Target, ribonuclease VapC: MTHYLLDTNICIYIINQKPESVYKKFKKIKLENIFISSITEFELKYGVQKDLHFERNLKVLEEFLGYLNILQFVSKDASKAAKIRVELERVGKPIGPFDLLIASQALANKLTLVTNNEKEFARIKEIKMESWL

Starting design, a 66-residue minibinder: QPSPADDPNLTSEERQEAIQKYVAEARANGQSLLELLLQYFEAKRAEAKADGVPDGELVNERNVRR

This is the structural model for those sequences.
């Protein structure tokens, strides 16, 4: 049984119900097997704070988050992230800081990262990824 | 029955607690959480379209990008 960690863009596609390929794949998976990082929660809330339709879109986001498993960033994730960051720095191929934290949670918790940006995350050894495009 | 997320009289904390209770009750009643969530999104996209938001977009991807 595969447990998924959705990256931030995948969450956007699910909420907006486009592109259809992501939406169709999401419909086939039990919500109990889907996780969202508290880092992604921050990113989505930041986007809503900038939105002209803040009140409606905050309610929509809270509904979405209330149905799924929110994965808090904790000490074992920090340890994993520190190791990965040093490894990527050594080879001169750093990734975005928030993407690093999310990917580290996927590794530390043995989750499959769902992302459409496979090239960036492929820099991390041992990460399991899926694209839902 | 509509989601408590739409109750205008709730604070953010009250709304989050109400959603958790609503979801727990739906699960206990054997309702499909996925169908409830997708129906909620569809209704909100329709509201957004009526307000003039192109395609009923509920999350502006450009606002989230770093």

The binder has two helices and a long tail loop. Its first helix lies against target Glu62, Gly66 and Tyr67. Its second covers a largely hydrophobic surface that includes target Ile15, Phe26, Val60 and Phe64, while the tail runs past target Asn16, Asn57 and Ile12.

All structures and binding effects described here are computed, not measured in a laboratory. Each step mutates the baseline, the best binder so far, and mutations carry forward only when they produce a new baseline.

## Step 1: L37Y

L37Y lowers computed binding. In the second helix, Leu37 sits against target Glu63, Phe64 and Tyr67. Tyrosine leaves target Glu63 and reaches Phe26 and Leu31, but binder Leu33, Leu34 and Tyr40 each lose a contact, suggesting that the ring crowds its neighbors.

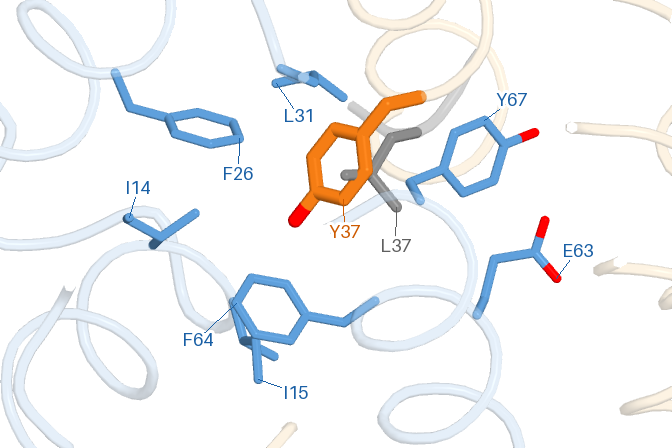
L37Y among target Phe26, Leu31, Phe64 and Tyr67, with the old side chain gray, the new one orange and target residues blue. These views use one predicted model apiece and draw its polar contacts as dashes; the text counts only contacts that most of the models share.

## Step 2: I19H/V53L

The pair I19H/V53L ranks worse. In the first helix, His19 trades packing against target Glu62 for contacts with Tyr67 and Glu63, including a hydrogen bond. Loop position 53 still touches target His53. The more polar residue at 19 may be responsible, though neither mutation is isolated.

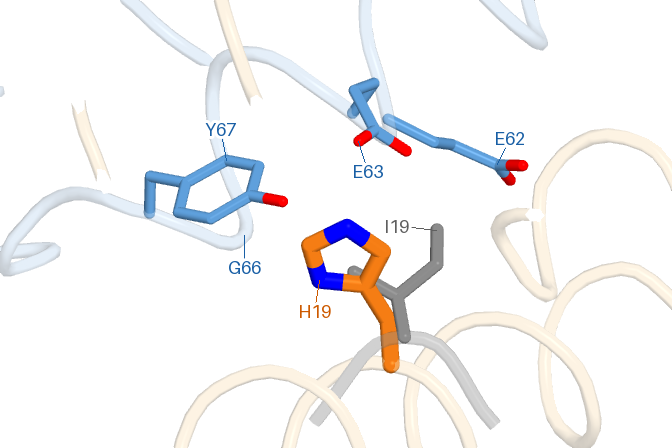
I19H beside target Glu62, Glu63, Gly66 and Tyr67.

## Step 3: Y22F

Y22F leaves computed binding about level. Either ring only grazes target Tyr67 from the first helix, so the hydroxyl appears dispensable.

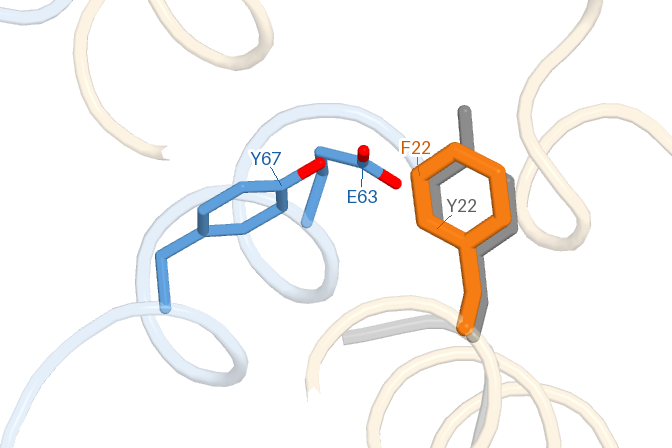
Y22F near target Glu63 and Tyr67.

## Step 4: F41I/L58R

F41I/L58R is predicted to impair binding. In the second helix, Phe41 contacts target Ile14, Ile15, Gln17, Val60 and Phe64; isoleucine keeps only Gln17. In the tail, Arg58 retains its backbone hydrogen bonds but loses target Val60. Both mutations remove hydrophobic packing, so either could contribute.

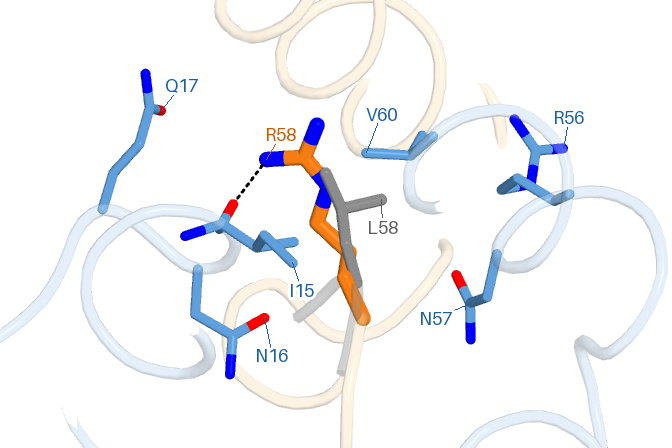
L58R with target Ile15, Asn16, Asn57 and Val60.

## Step 5: N63L

With N63L, the ranking hardly moves. This tail position keeps its packing against target Gly47 and Lys50 and adds Asp51. Its hydrogen bond to target Lys50 uses the binder backbone, which may explain the tolerance.

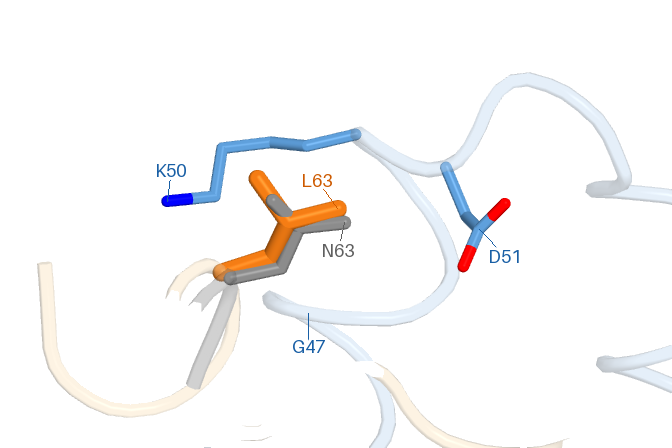
N63L beside target Gly47, Lys50 and Asp51.

## Step 6: L38M

L38M is computed to be neutral. From the second helix, methionine still contacts target Tyr23 and Phe26, though no longer Lys27. A similarly sized hydrophobic side chain apparently serves equally well.

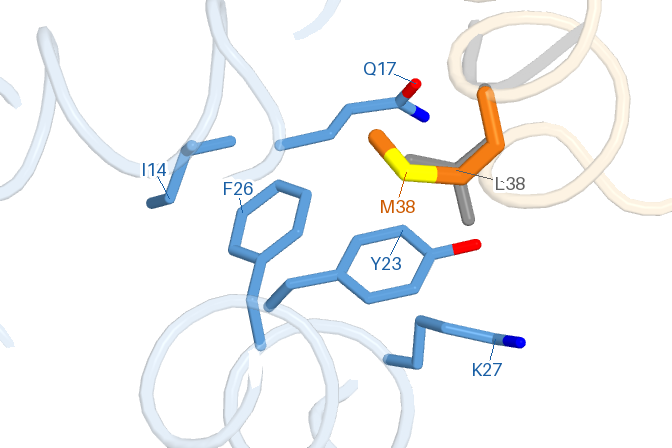
L38M with target Tyr23, Phe26 and Lys27.

## Step 7: L36V/R66K

L36V/R66K ranks alongside the baseline. Val36, in the second helix, preserves contact with target Tyr67. At the tail's tip, lysine gives up arginine's salt bridges to target Glu43 and Asp99 and its packing against Phe98, hinting that these interactions add little.

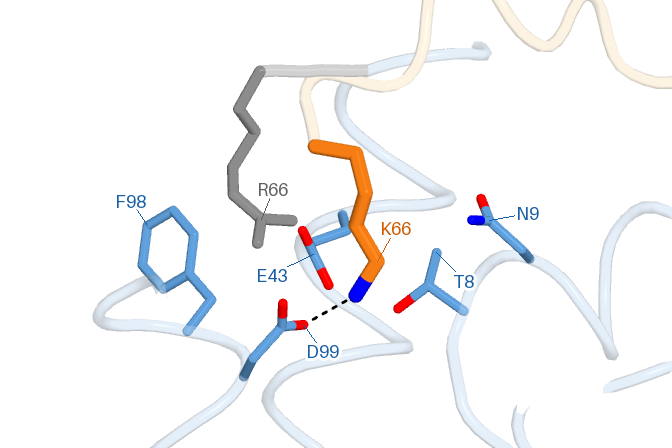
R66K near target Glu43, Phe98 and Asp99.

## Step 8: V59F

Computed binding holds steady with V59F. The ring extends this tail position's reach beyond target Ile12 and Ile15 to Val48, Asn57, Val60 and Leu61. Losses elsewhere, including the salt bridge from binder Asp55 to target Lys18, may cancel the extra packing.

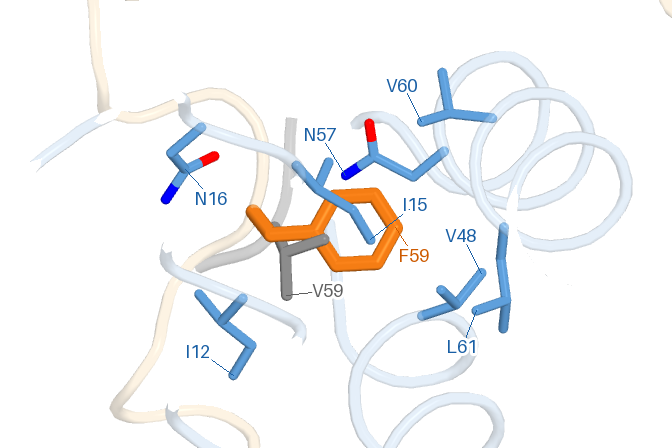
V59F among target Ile12, Ile15, Val48 and Leu61.

## Step 9: L33V

L33V makes little predicted difference. The shorter side chain still reaches target Tyr67 from the second helix, which seems sufficient.

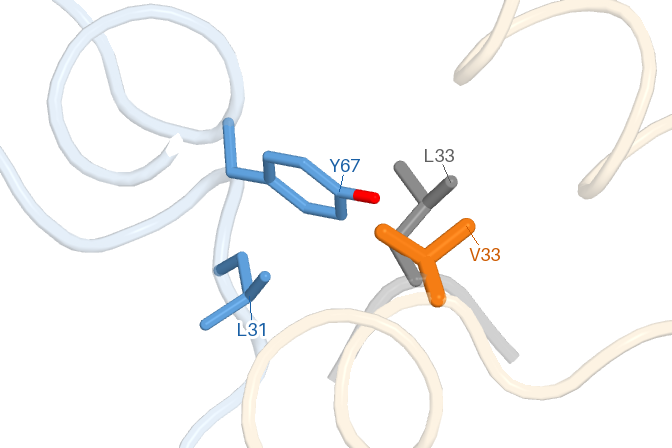
L33V near target Leu31 and Tyr67.

## Step 10: I19T

I19T is computed to be unfavorable. Threonine keeps target Gly66 and gains Tyr67 but, like histidine earlier, stops packing against Glu62. Isoleucine's nonpolar bulk may better suit the carbon portion of that glutamate.

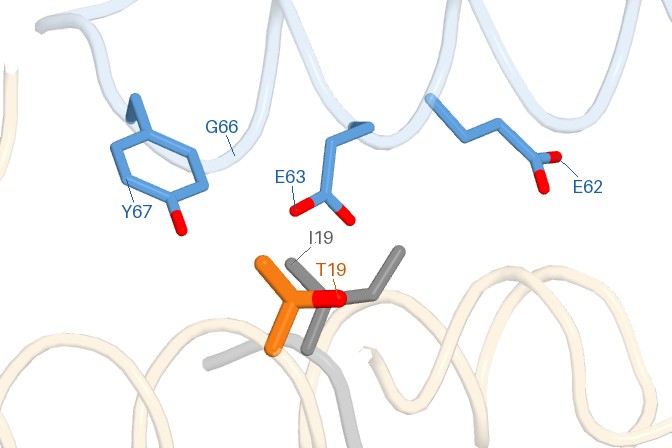
I19T beside target Glu62, Gly66 and Tyr67.

## Step 11: V59Q

V59Q raises computed binding and becomes the baseline. Glutamine preserves valine's packing against target Ile12 and Ile15 and the backbone hydrogen bond to Asn16, while its amide bonds to the backbone of target Asn57. Binder Glu61 also gains hydrogen bonds to target Asn9 and Tyr13. This polar network plausibly anchors the tail.

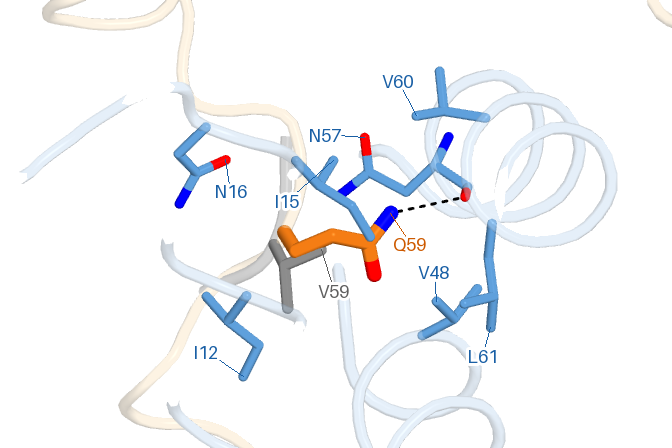
V59Q with target Ile12, Ile15, Asn16 and Asn57.

## Step 12: L33I/E61F

Computed binding falls sharply with L33I/E61F. Ile33 keeps target Tyr67 and adds Leu31. In the tail, Phe61 cannot make glutamate's hydrogen bonds to target Asn9 and Tyr13, and shifts toward Val48, Asn57 and Leu61. Binder Leu58 meanwhile loses target Asn57 and Val60. Tail rearrangement is the likelier cause, although the mutations are not tested separately.

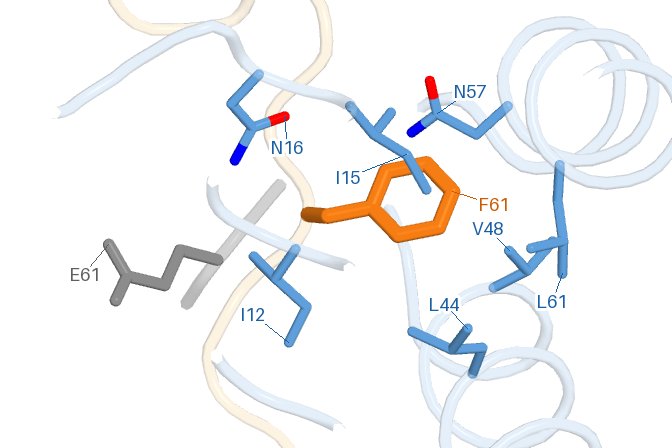
E61F near target Ile12, Val48, Asn57 and Leu61, with the old binder overlaid on the new pose.

## Step 13: L38F

L38F ranks better and joins V59Q in the baseline. Phenylalanine retains target Tyr23, Phe26 and Lys27, and packs against Gln17 in place of a backbone hydrogen bond. Binder Glu42 now bonds to that glutamine. A ring probably fills this aromatic patch better than leucine or methionine.

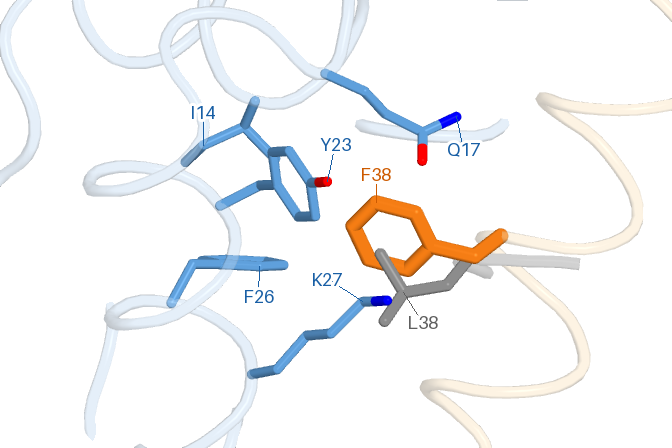
L38F among target Gln17, Tyr23, Phe26 and Lys27.

## Step 14: L58W

L58W sends computed binding down. Tryptophan reaches target Val48 and Leu61 but, like arginine, abandons Val60. Binder positions 58 and 59 both lose their hydrogen bonds to target Asn57, so the added bulk seems to disturb the tail's anchoring.

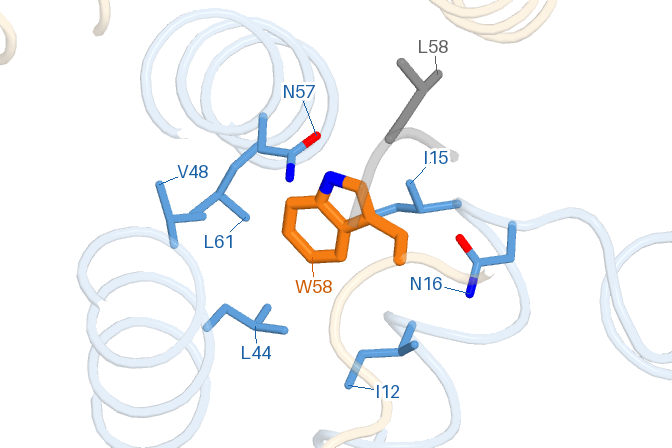
L58W near target Ile15, Val48, Asn57 and Leu61, with the old binder overlaid on the new pose.

## Step 15: E42L/A48W

Together, E42L/A48W rank worse. In the second helix, Leu42 forfeits the hydrogen bond to target Gln17, while Trp48 extends beyond target Arg56 to Asn57 and Val60. Binder Lys44, Arg45 and Val53 also lose contacts. Lost polar bonding, crowding or both could be responsible.

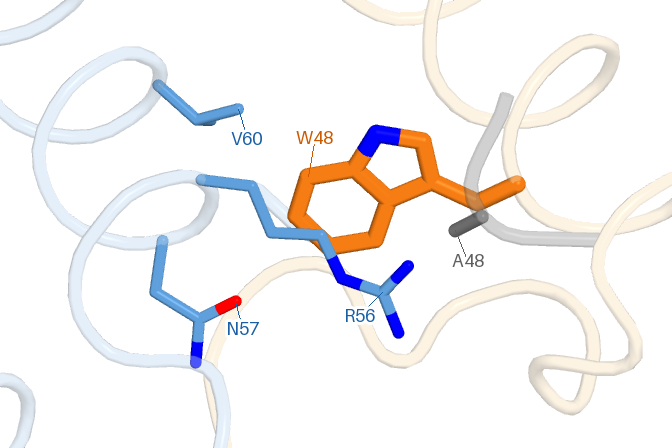
A48W beside target Arg56, Asn57 and Val60.

## Step 16: Q16R/R65K

Q16R/R65K is predicted to improve binding, and both mutations enter the baseline. In the first helix, Gln16 only brushes the target, whereas Arg16 forms salt bridges with target Glu41 and Glu62 and contacts Leu65, despite the nearby positive Lys45. Binder Ser12 and Arg15 give up their polar bonds to target Glu62. Tail position 65 goes from skimming target Asn9 to no consistent contact. The new salt bridges are a plausible explanation, but Q16R is never tested alone.

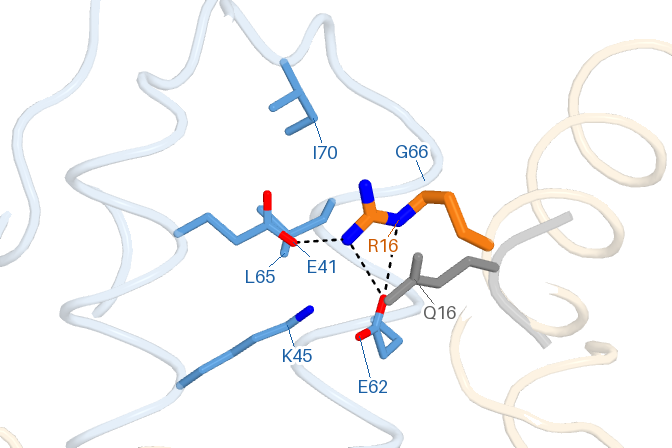
Q16R with target Glu41, Lys45, Glu62 and Leu65.

## Step 17: R16E/Q59L

R16E/Q59L is computed to be unfavorable. Binder Glu16 pairs with target Lys45 but faces like charges at Glu41 and Glu62. Binder Leu59 keeps its packing yet loses the hydrogen bond to target Asn57. Repulsion and the missing bond may both matter.

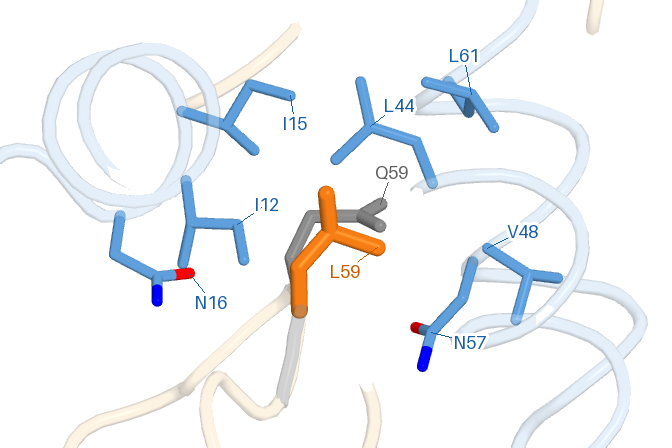
Q59L with target Ile12, Ile15, Asn16 and Asn57.

## What the predictions favor

The best design carries Q16R/L38F/V59Q/R65K. It ranks far better than the start, and its interface is predicted with confidence.

Final design: QPSPADDPNLTSEERREAIQKYVAEARANGQSLLELLFQYFEAKRAEAKADGVPDGELQNERNVKR

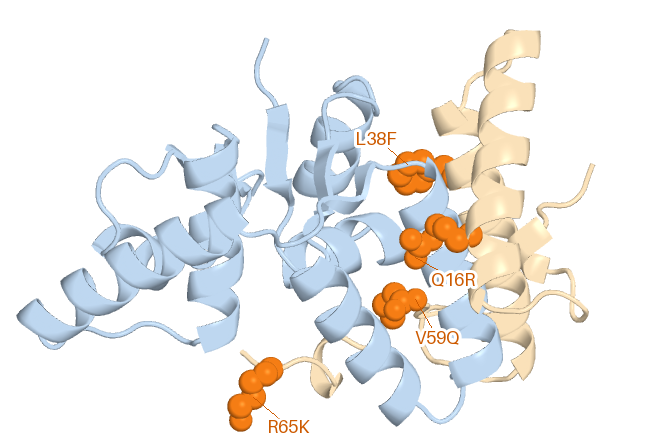
The final complex, with the target pale blue, the binder pale orange and the mutated side chains as orange spheres.

Along the binder's helices, the predictions favor a hydrophobic face: isoleucine at 19, leucine at 37, and phenylalanine at 38 against target Tyr23 and Phe26. Evidence from paired mutations also supports phenylalanine at 41 and arginine at 16, the latter facing target Glu41 and Glu62.

In the tail, they favor modest packing combined with hydrogen bonds: leucine at 58 against target Val60, glutamine at 59 bonding to target Asn57, and probably glutamate at 61 bonding to target Asn9 and Tyr13.

Binder positions 22, 33, 36, 63 and 66 each tolerate a substitution without predicted gain. The predictions discourage polar residues at 19, tyrosine at 37 and large rings in the tail that displace its hydrogen bonds, even when those rings add packing of their own.